A binder for this site on the HTH domain-containing protein of Lacticaseibacillus paracasei faces a mixed surface, where leucine, valine and tyrosine side chains lie among polar and charged groups. It must shield the nonpolar parts from water without leaving buried polar atoms short of partners. All structures here, and every gain, loss or neutral result, are computational estimates rather than measurements.

Target sequence: MRERLTNLLRTLLDSSASSLSDLGKQFNVTTKTIRNEIQVLNEVLAEKSLPLFDIKRGVAYNHISTQQRHSLSDVLDFDSISQGALTPEQRAVYLLLDLLQATQPVYLVDEQEKMQISKSSMDSDLRNLRADLAKYNLTLTTSPKLGAQIEGVLVQIF

Starting minibinder: MTEEEKKIVKKYKKLFEKGGDKLPPLIKNALKLEFKDVEKTGLAEYFIKFVKVFDVEKEMLEN

This is the structural model for those sequences.
């Protein structure tokens, strides 16, 4: 579970109700992203047979009791548990989708932090991704000012 | 999701079941996540852009 997901879970657990708009401001993401991430959290809650967060009129409601919150101690430490879970193939997929879907500059140091990998691993992932993209006449470019971008004829449709 | 977008997603799901193994592993695995994302969110925007960028219909019908 990503660090933002853990922080979102903590925030939702600390209140009986949380506004999606306020969560979007706090985490600097859209309300669509907040809604999607609450759905991911609800999958984890369902696995543990805990009450789900429900969303009504832009507000997420916390139905988890103080007693039930103790059942989430392992999930709240997920960074220590899940840090080595991503395979090189999974990292390539997530990097590709992040680059295609980005609305703001993508900086590789941020991608390293998101995936919890070394610079050496990031450099290897980029080399492999460039090779794969070349088959589609797509170029992966990087710069300190503009970050990482995928460039090519069809990417302009985005 | 519109009815036209539902038809597009259904078309590519059928193509993927028949010819998904013809896709390079990166594209195949990314497309699997795009199907899951559409099913969970009901939003087809990135799915449609993805299938156009990588021309996955052509790839799944050819080697």

Initially, binder Leu26, Leu33, Phe50 and Phe54, on the second and third helices, cover a patch that includes target Val93, Leu96, Leu97 and Leu100. Each design is compared with the template, the best sequence so far, and changed residues always belong to the binder.

Glutamate in place of Lys52, with lysine in place of Val53, gives a large predicted loss. Val53 rests against target Leu154 and Phe158, and Lys52 grazes Leu154. A charge at position 53 may suit this nonpolar spot poorly, but the design has no reliable pose to confirm it.

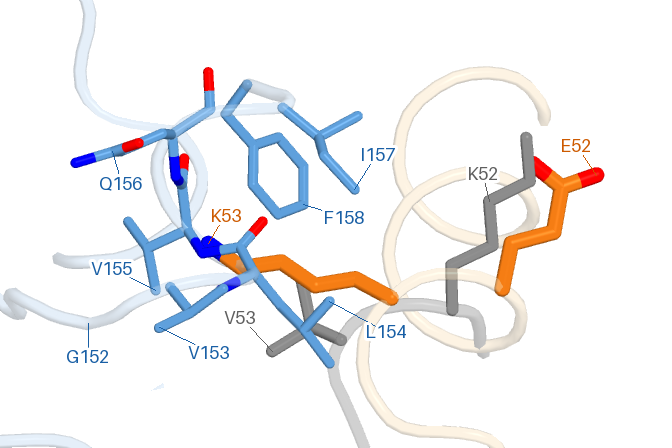
Glu52 and Lys53 overlaid on the earlier pose near target Leu154 and Phe158, with old side chains gray, new ones orange and target residues blue. Each close-up shows one of several predicted models, with close polar atoms joined by dashes; the discussion ignores those that don't recur across predictions.

With arginine in place of Pro24 and phenylalanine in place of Lys40, predicted affinity falls sharply. Pro24, in a loop, only brushes target Tyr136, and Lys40 has no lasting contact. Losing proline's rigidity could matter, although the placement of this design is uncertain.

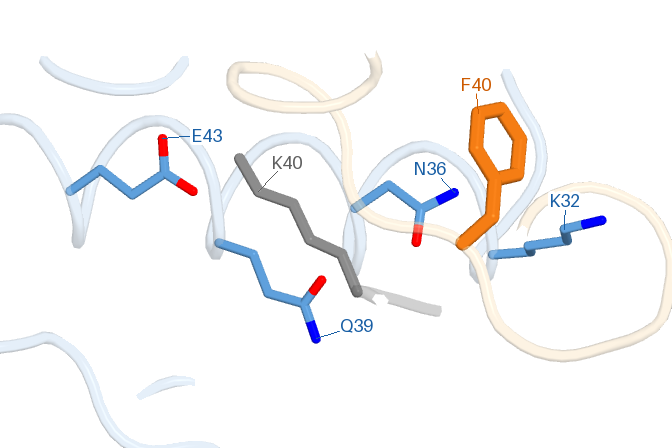
Phe40 overlaid on the earlier pose near target Lys32, Asn36 and Gln39.

Asparagine in place of Tyr46 is predicted to strengthen binding. Both side chains lie against target Gln101, but the binder shifts: its Ala30 reaches target Leu97, and its Lys49 trades target Phe158 for a hydrogen bond to the backbone of target Leu100. The smaller residue may allow closer seating. This design becomes the template.

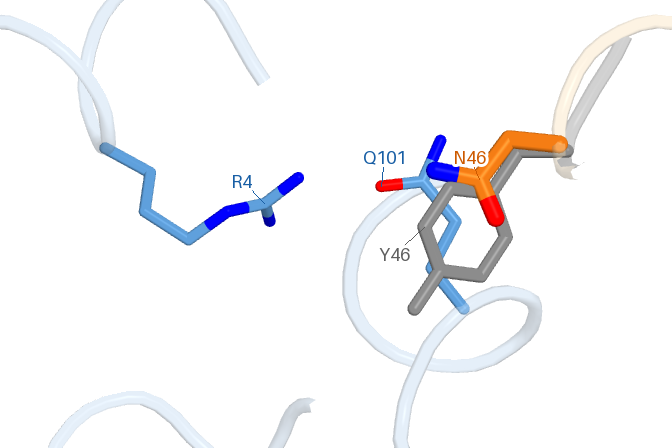
Asn46 near target Arg4 and Gln101, with the old binder overlaid on the new pose.

Glycine in place of Ala30, together with glutamate in place of Lys58, is predicted to destabilize the complex greatly. Alanine's methyl group sits on target Leu97, whereas glycine merely skims target Val93 in a shifted pose. Position 58 has no steady contact either way. Lost packing and glycine's low helix propensity are plausible causes.

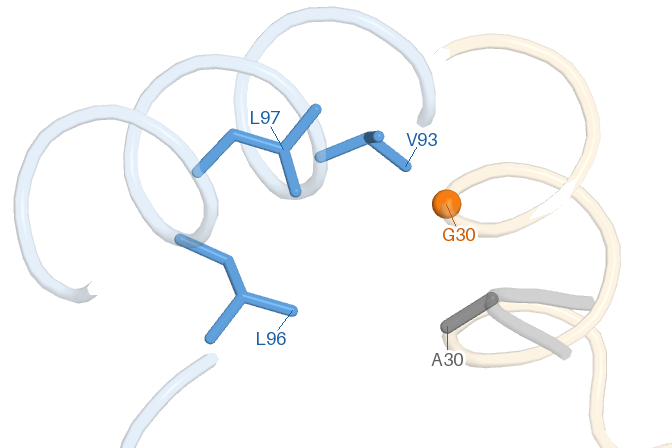
Gly30 near target Val93, Leu96 and Leu97.

Predicted affinity rises with glutamate in place of Lys36 and arginine in place of Lys40. Both lysines contribute little contact. After a shift in pose, Glu36 grazes target Thr66, and Arg40 forms a backbone-to-backbone hydrogen bond with target Ser16, despite nearing the like charge of target Arg69. Binder Leu33 and Asp37 also engage Thr66, so the gain may reflect a broader interface. Both changes enter the template.

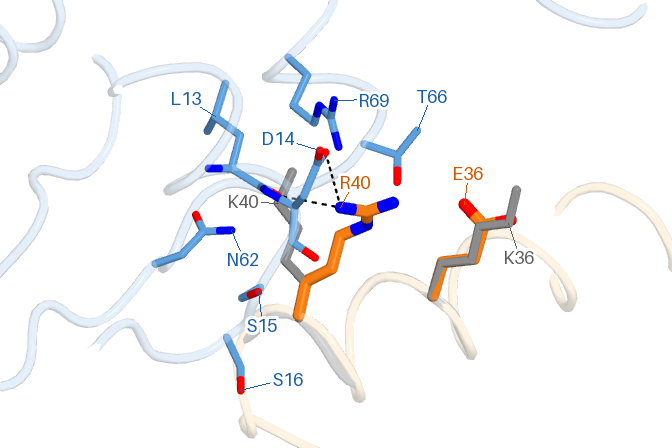
Glu36 and Arg40 near target Ser16, Thr66 and Arg69, with the old binder overlaid on the new pose.

Histidine in place of Asp37 is predicted to weaken binding. The aspartate lies against target Ser65 and hydrogen-bonds to both the backbone and side chain of target Thr66, while histidine keeps none of these contacts. A compact carboxylate seems well matched to the donors at the start of this target helix.

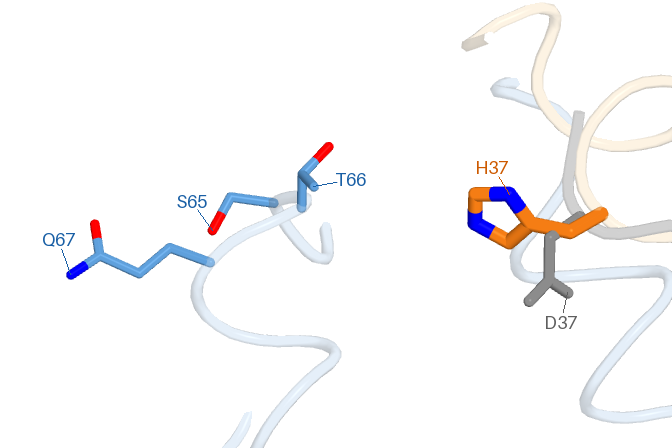
His37 near target Ser65, Thr66 and Gln67.

Glutamine in place of Glu36, with isoleucine in place of Val53, leaves predicted affinity essentially unchanged. Glutamine grazes target Thr66 as glutamate does, and isoleucine turns a light touch on target Val153 into firmer packing. Both conservative changes appear tolerated, but neither is kept.

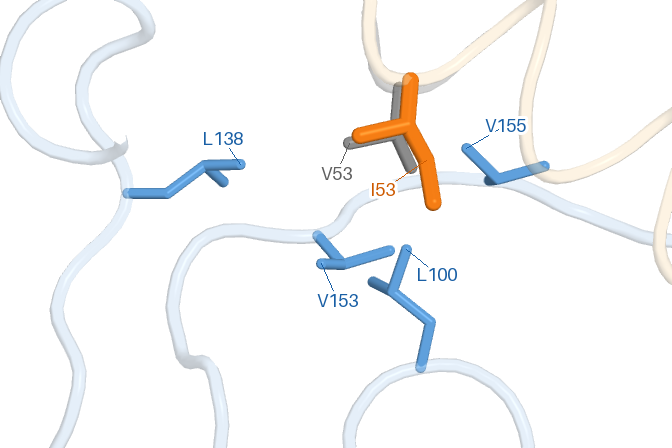
Ile53 near target Leu100, Leu138 and Val153.

Aspartate in place of Asn29 is predicted to be neutral. Either residue makes only glancing contact with target Val93, so the new charge probably stays in water. The template retains asparagine.

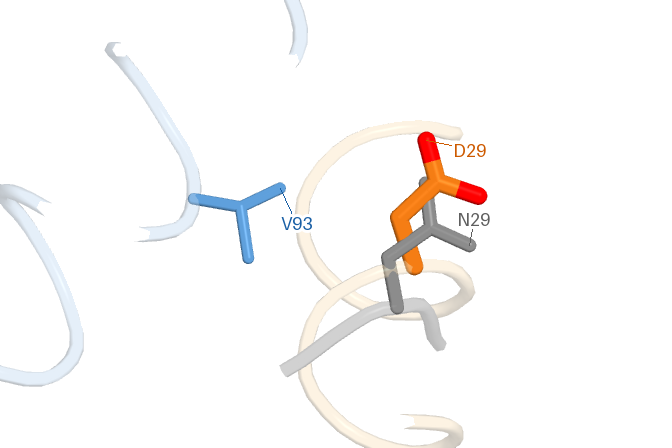
Asp29 near target Val93.

A large predicted loss follows methionine in place of both Lys52 and Glu59. Glu59 hydrogen-bonds to target Tyr136 and packs against it, while Lys52 has no steady partner in this template. The design docks differently, with Met52 on target Tyr136 and Leu154 and Met59 on target Val93. These new nonpolar contacts apparently fail to make up for the original arrangement.

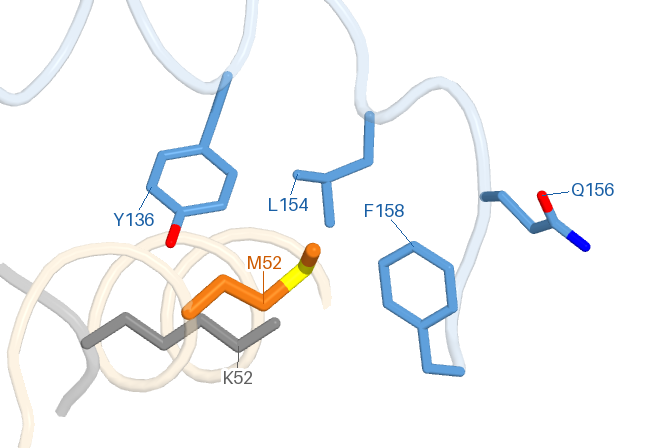
Met52 near target Tyr136 and Leu154, with the old binder overlaid on the new pose.

With glutamine in place of Arg40, predicted affinity decreases. The backbone bond to target Ser16 disappears, glutamine only brushes target Thr66, and binder Thr41 leaves target His63. Relieving the like-charge approach to target Arg69 thus brings no net benefit, perhaps because the arginine side chain helps position the backbone.

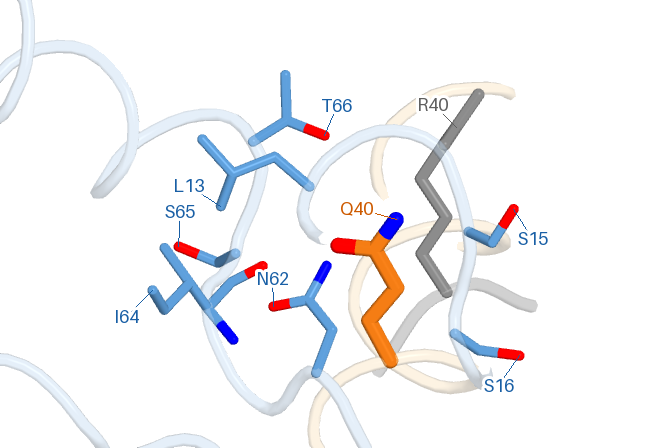
Gln40 near target Ser16, Asn62 and Thr66.

Phenylalanine in place of Asp37, with isoleucine in place of Phe50, is predicted to weaken binding severely. The binder shifts, and Phe37 lies against target Arg2, without aspartate's bonds to target Thr66. Ile50 keeps target Leu97 but loses target Leu100. Both polar anchoring and nonpolar coverage suffer, and their shares cannot be separated.

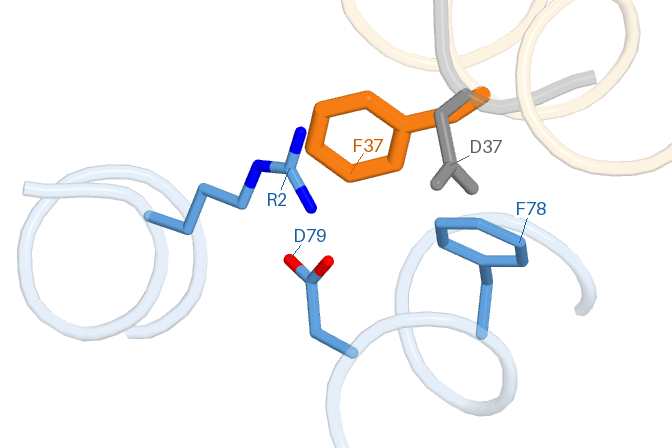
Phe37 near target Arg2, Phe78 and Asp79, with the old binder overlaid on the new pose.

Lysine in place of Arg40 and alanine in place of Val53 together produce a large predicted loss. Lysine preserves the charge but not the bond to target Ser16, suggesting that charge alone is insufficient here. Alanine still skims target Leu100 and Leu138 but no longer reaches target Val153.

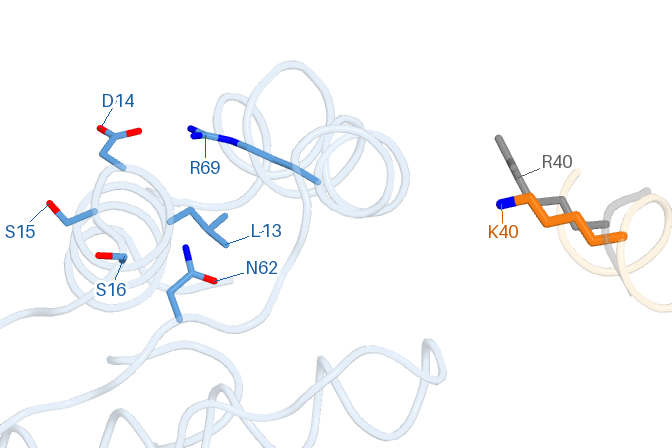
Lys40 near target Asp14, Ser16 and Arg69.

Tyrosine in place of Asp37, with tryptophan in place of Lys52, is predicted to destabilize the complex. In a shifted pose, Tyr37 hydrogen-bonds to the target's Glu37 instead of its Thr66, and Trp52 finds target Leu154. Binder Glu34 loses its bond to target Gln101. Once more, a ring at position 37 accompanies loss of the Thr66 anchor.

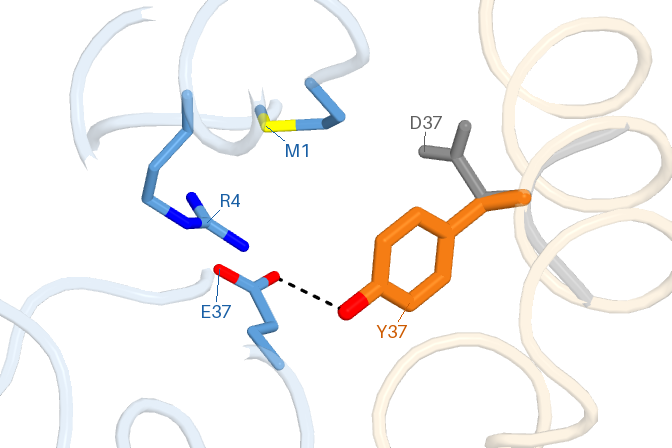
Tyr37 near target Met1, Arg4 and Glu37, with the old binder overlaid on the new pose.

Predicted affinity falls steeply with phenylalanine in place of Leu26 and glutamate in place of Ala30. Leu26 nestles among target Ala92, Val93, Leu96 and Asp132, and Ala30 meets target Leu97. No dependable pose emerges, so crowding and burial of a charge remain only possible explanations.

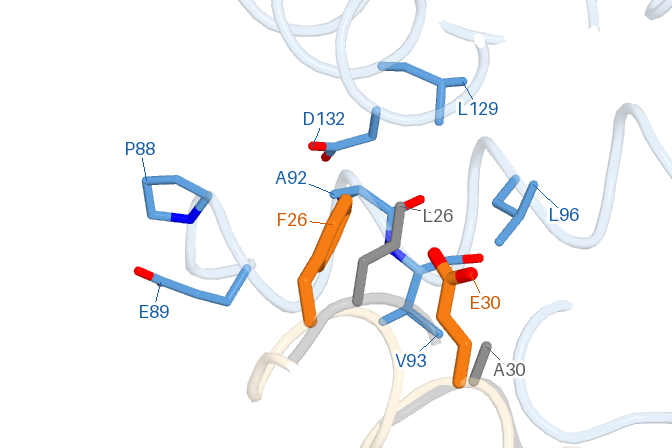
Phe26 and Glu30 overlaid on the earlier pose near target Ala92, Val93, Leu96 and Asp132.

Glutamine in place of Gly42 gives a large predicted loss. This loop glycine has no steady target contact, and the design cannot be placed with confidence, so contacts offer no explanation. The turn may need a backbone conformation that glycine adopts most easily.

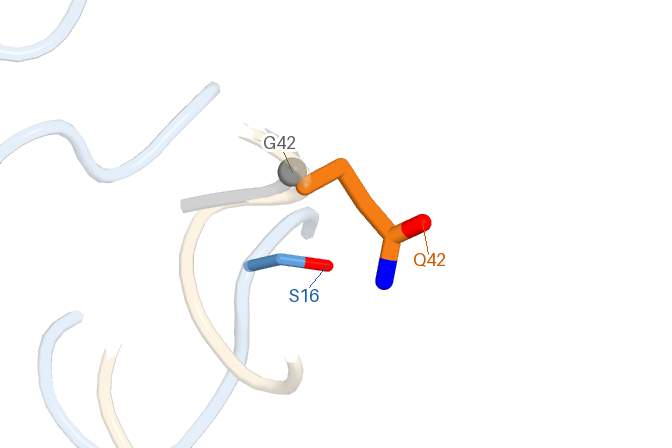
Gln42 overlaid on the earlier pose near target Ser16.

Alanine in place of Thr41, with serine in place of Glu62, is predicted to stabilize the complex. Threonine packs against target His63, while alanine also reaches target Asn62. The backbone of binder Arg40 gains a hydrogen bond to that asparagine, and binder Leu43 meets target Ser65. Binder position 62 stays free of steady contacts. A closer approach allowed by alanine is plausible, though not tested alone. Both changes are carried into the template.

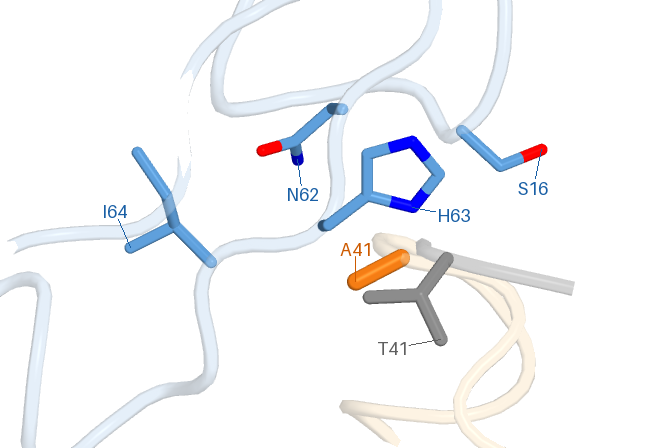
Ala41 near target Asn62, His63 and Ile64.

With isoleucine in place of Asn29 and histidine in place of Glu36, predicted affinity decreases greatly. Asn29 only skims target Val93, and Glu36 lightly touches target Thr66 and Arg69. Such marginal contacts do not account for the loss, and the new pose is unresolved.

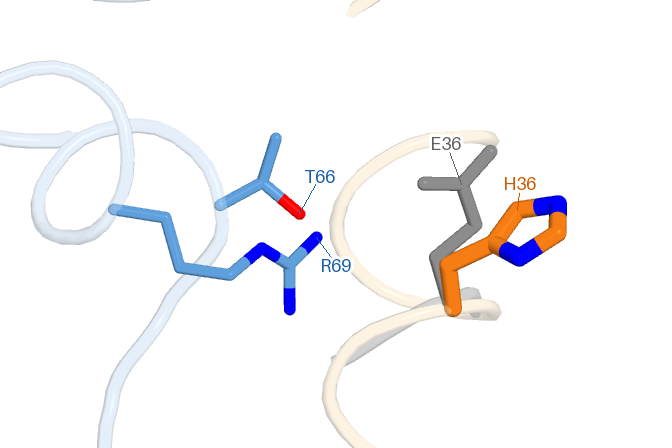
His36 overlaid on the earlier pose near target Thr66 and Arg69.

Tyrosine in place of Leu26 is predicted to weaken binding drastically. The design has no trustworthy pose, like the earlier one containing Phe26. Leucine's recess beside target Ala92, Val93 and Leu96 probably cannot accommodate a rigid aromatic ring.

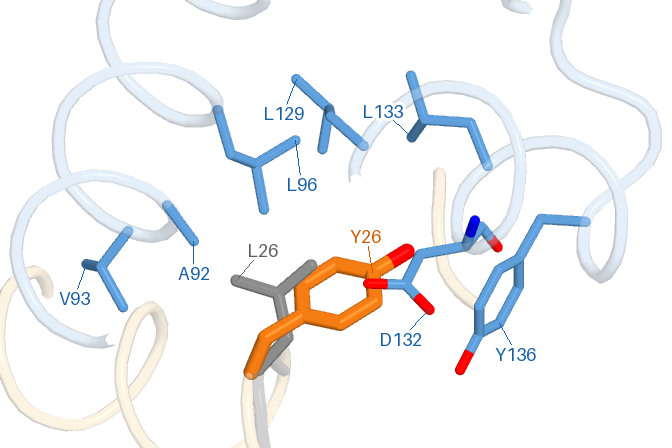
Tyr26 overlaid on the earlier pose near target Ala92, Val93, Leu96 and Asp132.

Lysine in place of Glu36 and threonine in place of Ala41, both starting residues, bring a predicted loss. Neither holds a steady contact, so alanine's packing on target Asn62 and His63 is gone. As the pose shifts, binder Asp37 loses its bond to the backbone of target Thr66. Repulsion between lysine and target Arg69 may contribute, as may threonine's bulk.

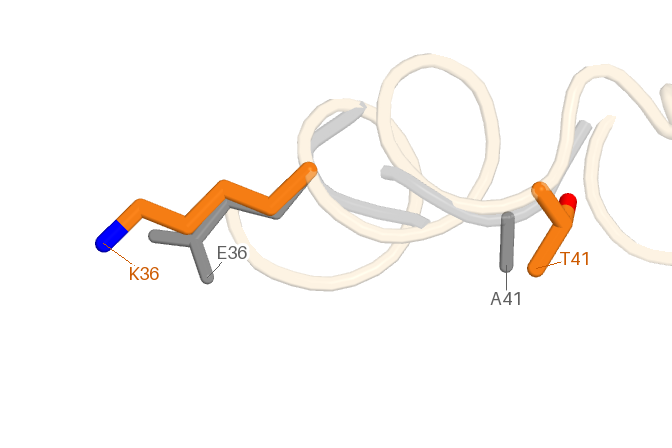
Lys36 and Thr41, with the old binder overlaid on the new pose and no target residue close enough to draw.

The best design overall carries Asn46, Glu36, Arg40, Ala41 and Ser62. Its interface is modelled with confidence, and its predicted affinity is far above that of the starting binder.

Final minibinder: MTEEEKKIVKKYKKLFEKGGDKLPPLIKNALKLEFEDVERAGLAENFIKFVKVFDVEKEMLSN

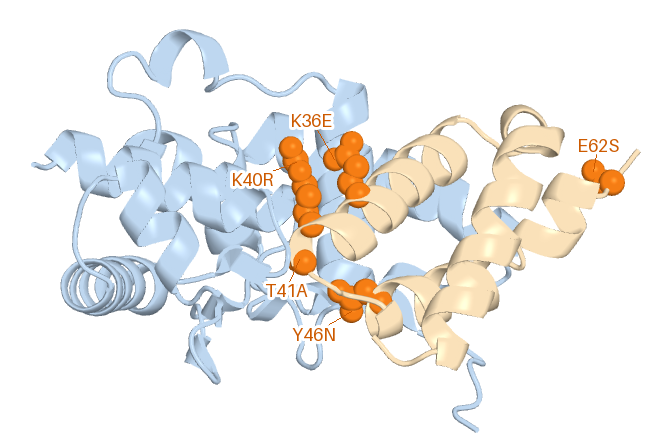
The final complex, with the target pale blue, the binder pale orange and side chains that differ from the start as orange spheres.

The predictions favor a closely fitted nonpolar core. Binder Leu26 fills the recess by target Ala92 and Leu96, while Ala30, Leu33 and Phe50 cover target Leu97. Binder Phe54 spans target Leu96, Leu133, Tyr136 and Leu138, and position 53 suits valine or isoleucine. Around this core, binder Glu34, Lys49 and Glu59 hydrogen-bond to target Gln101, the Leu100 backbone and Tyr136, respectively, and asparagine is preferred to tyrosine at position 46.

At the polar edge, the predictions favor binder Asp37 for its bonds to target Thr66, and binder Arg40, which in the final model bonds through its backbone to target Ser16 and Asn62 and forms a salt bridge with target Asp14. Alanine at binder position 41, glycine at 42 and glutamate or glutamine at 36 complete this edge. The predictions argue against aromatic rings at 26 or 37 and against replacing Arg40 or Gly42. On the weaker evidence of paired changes, they also disfavor glycine or glutamate at 30, lysine or histidine at 36, and lysine or alanine at 53.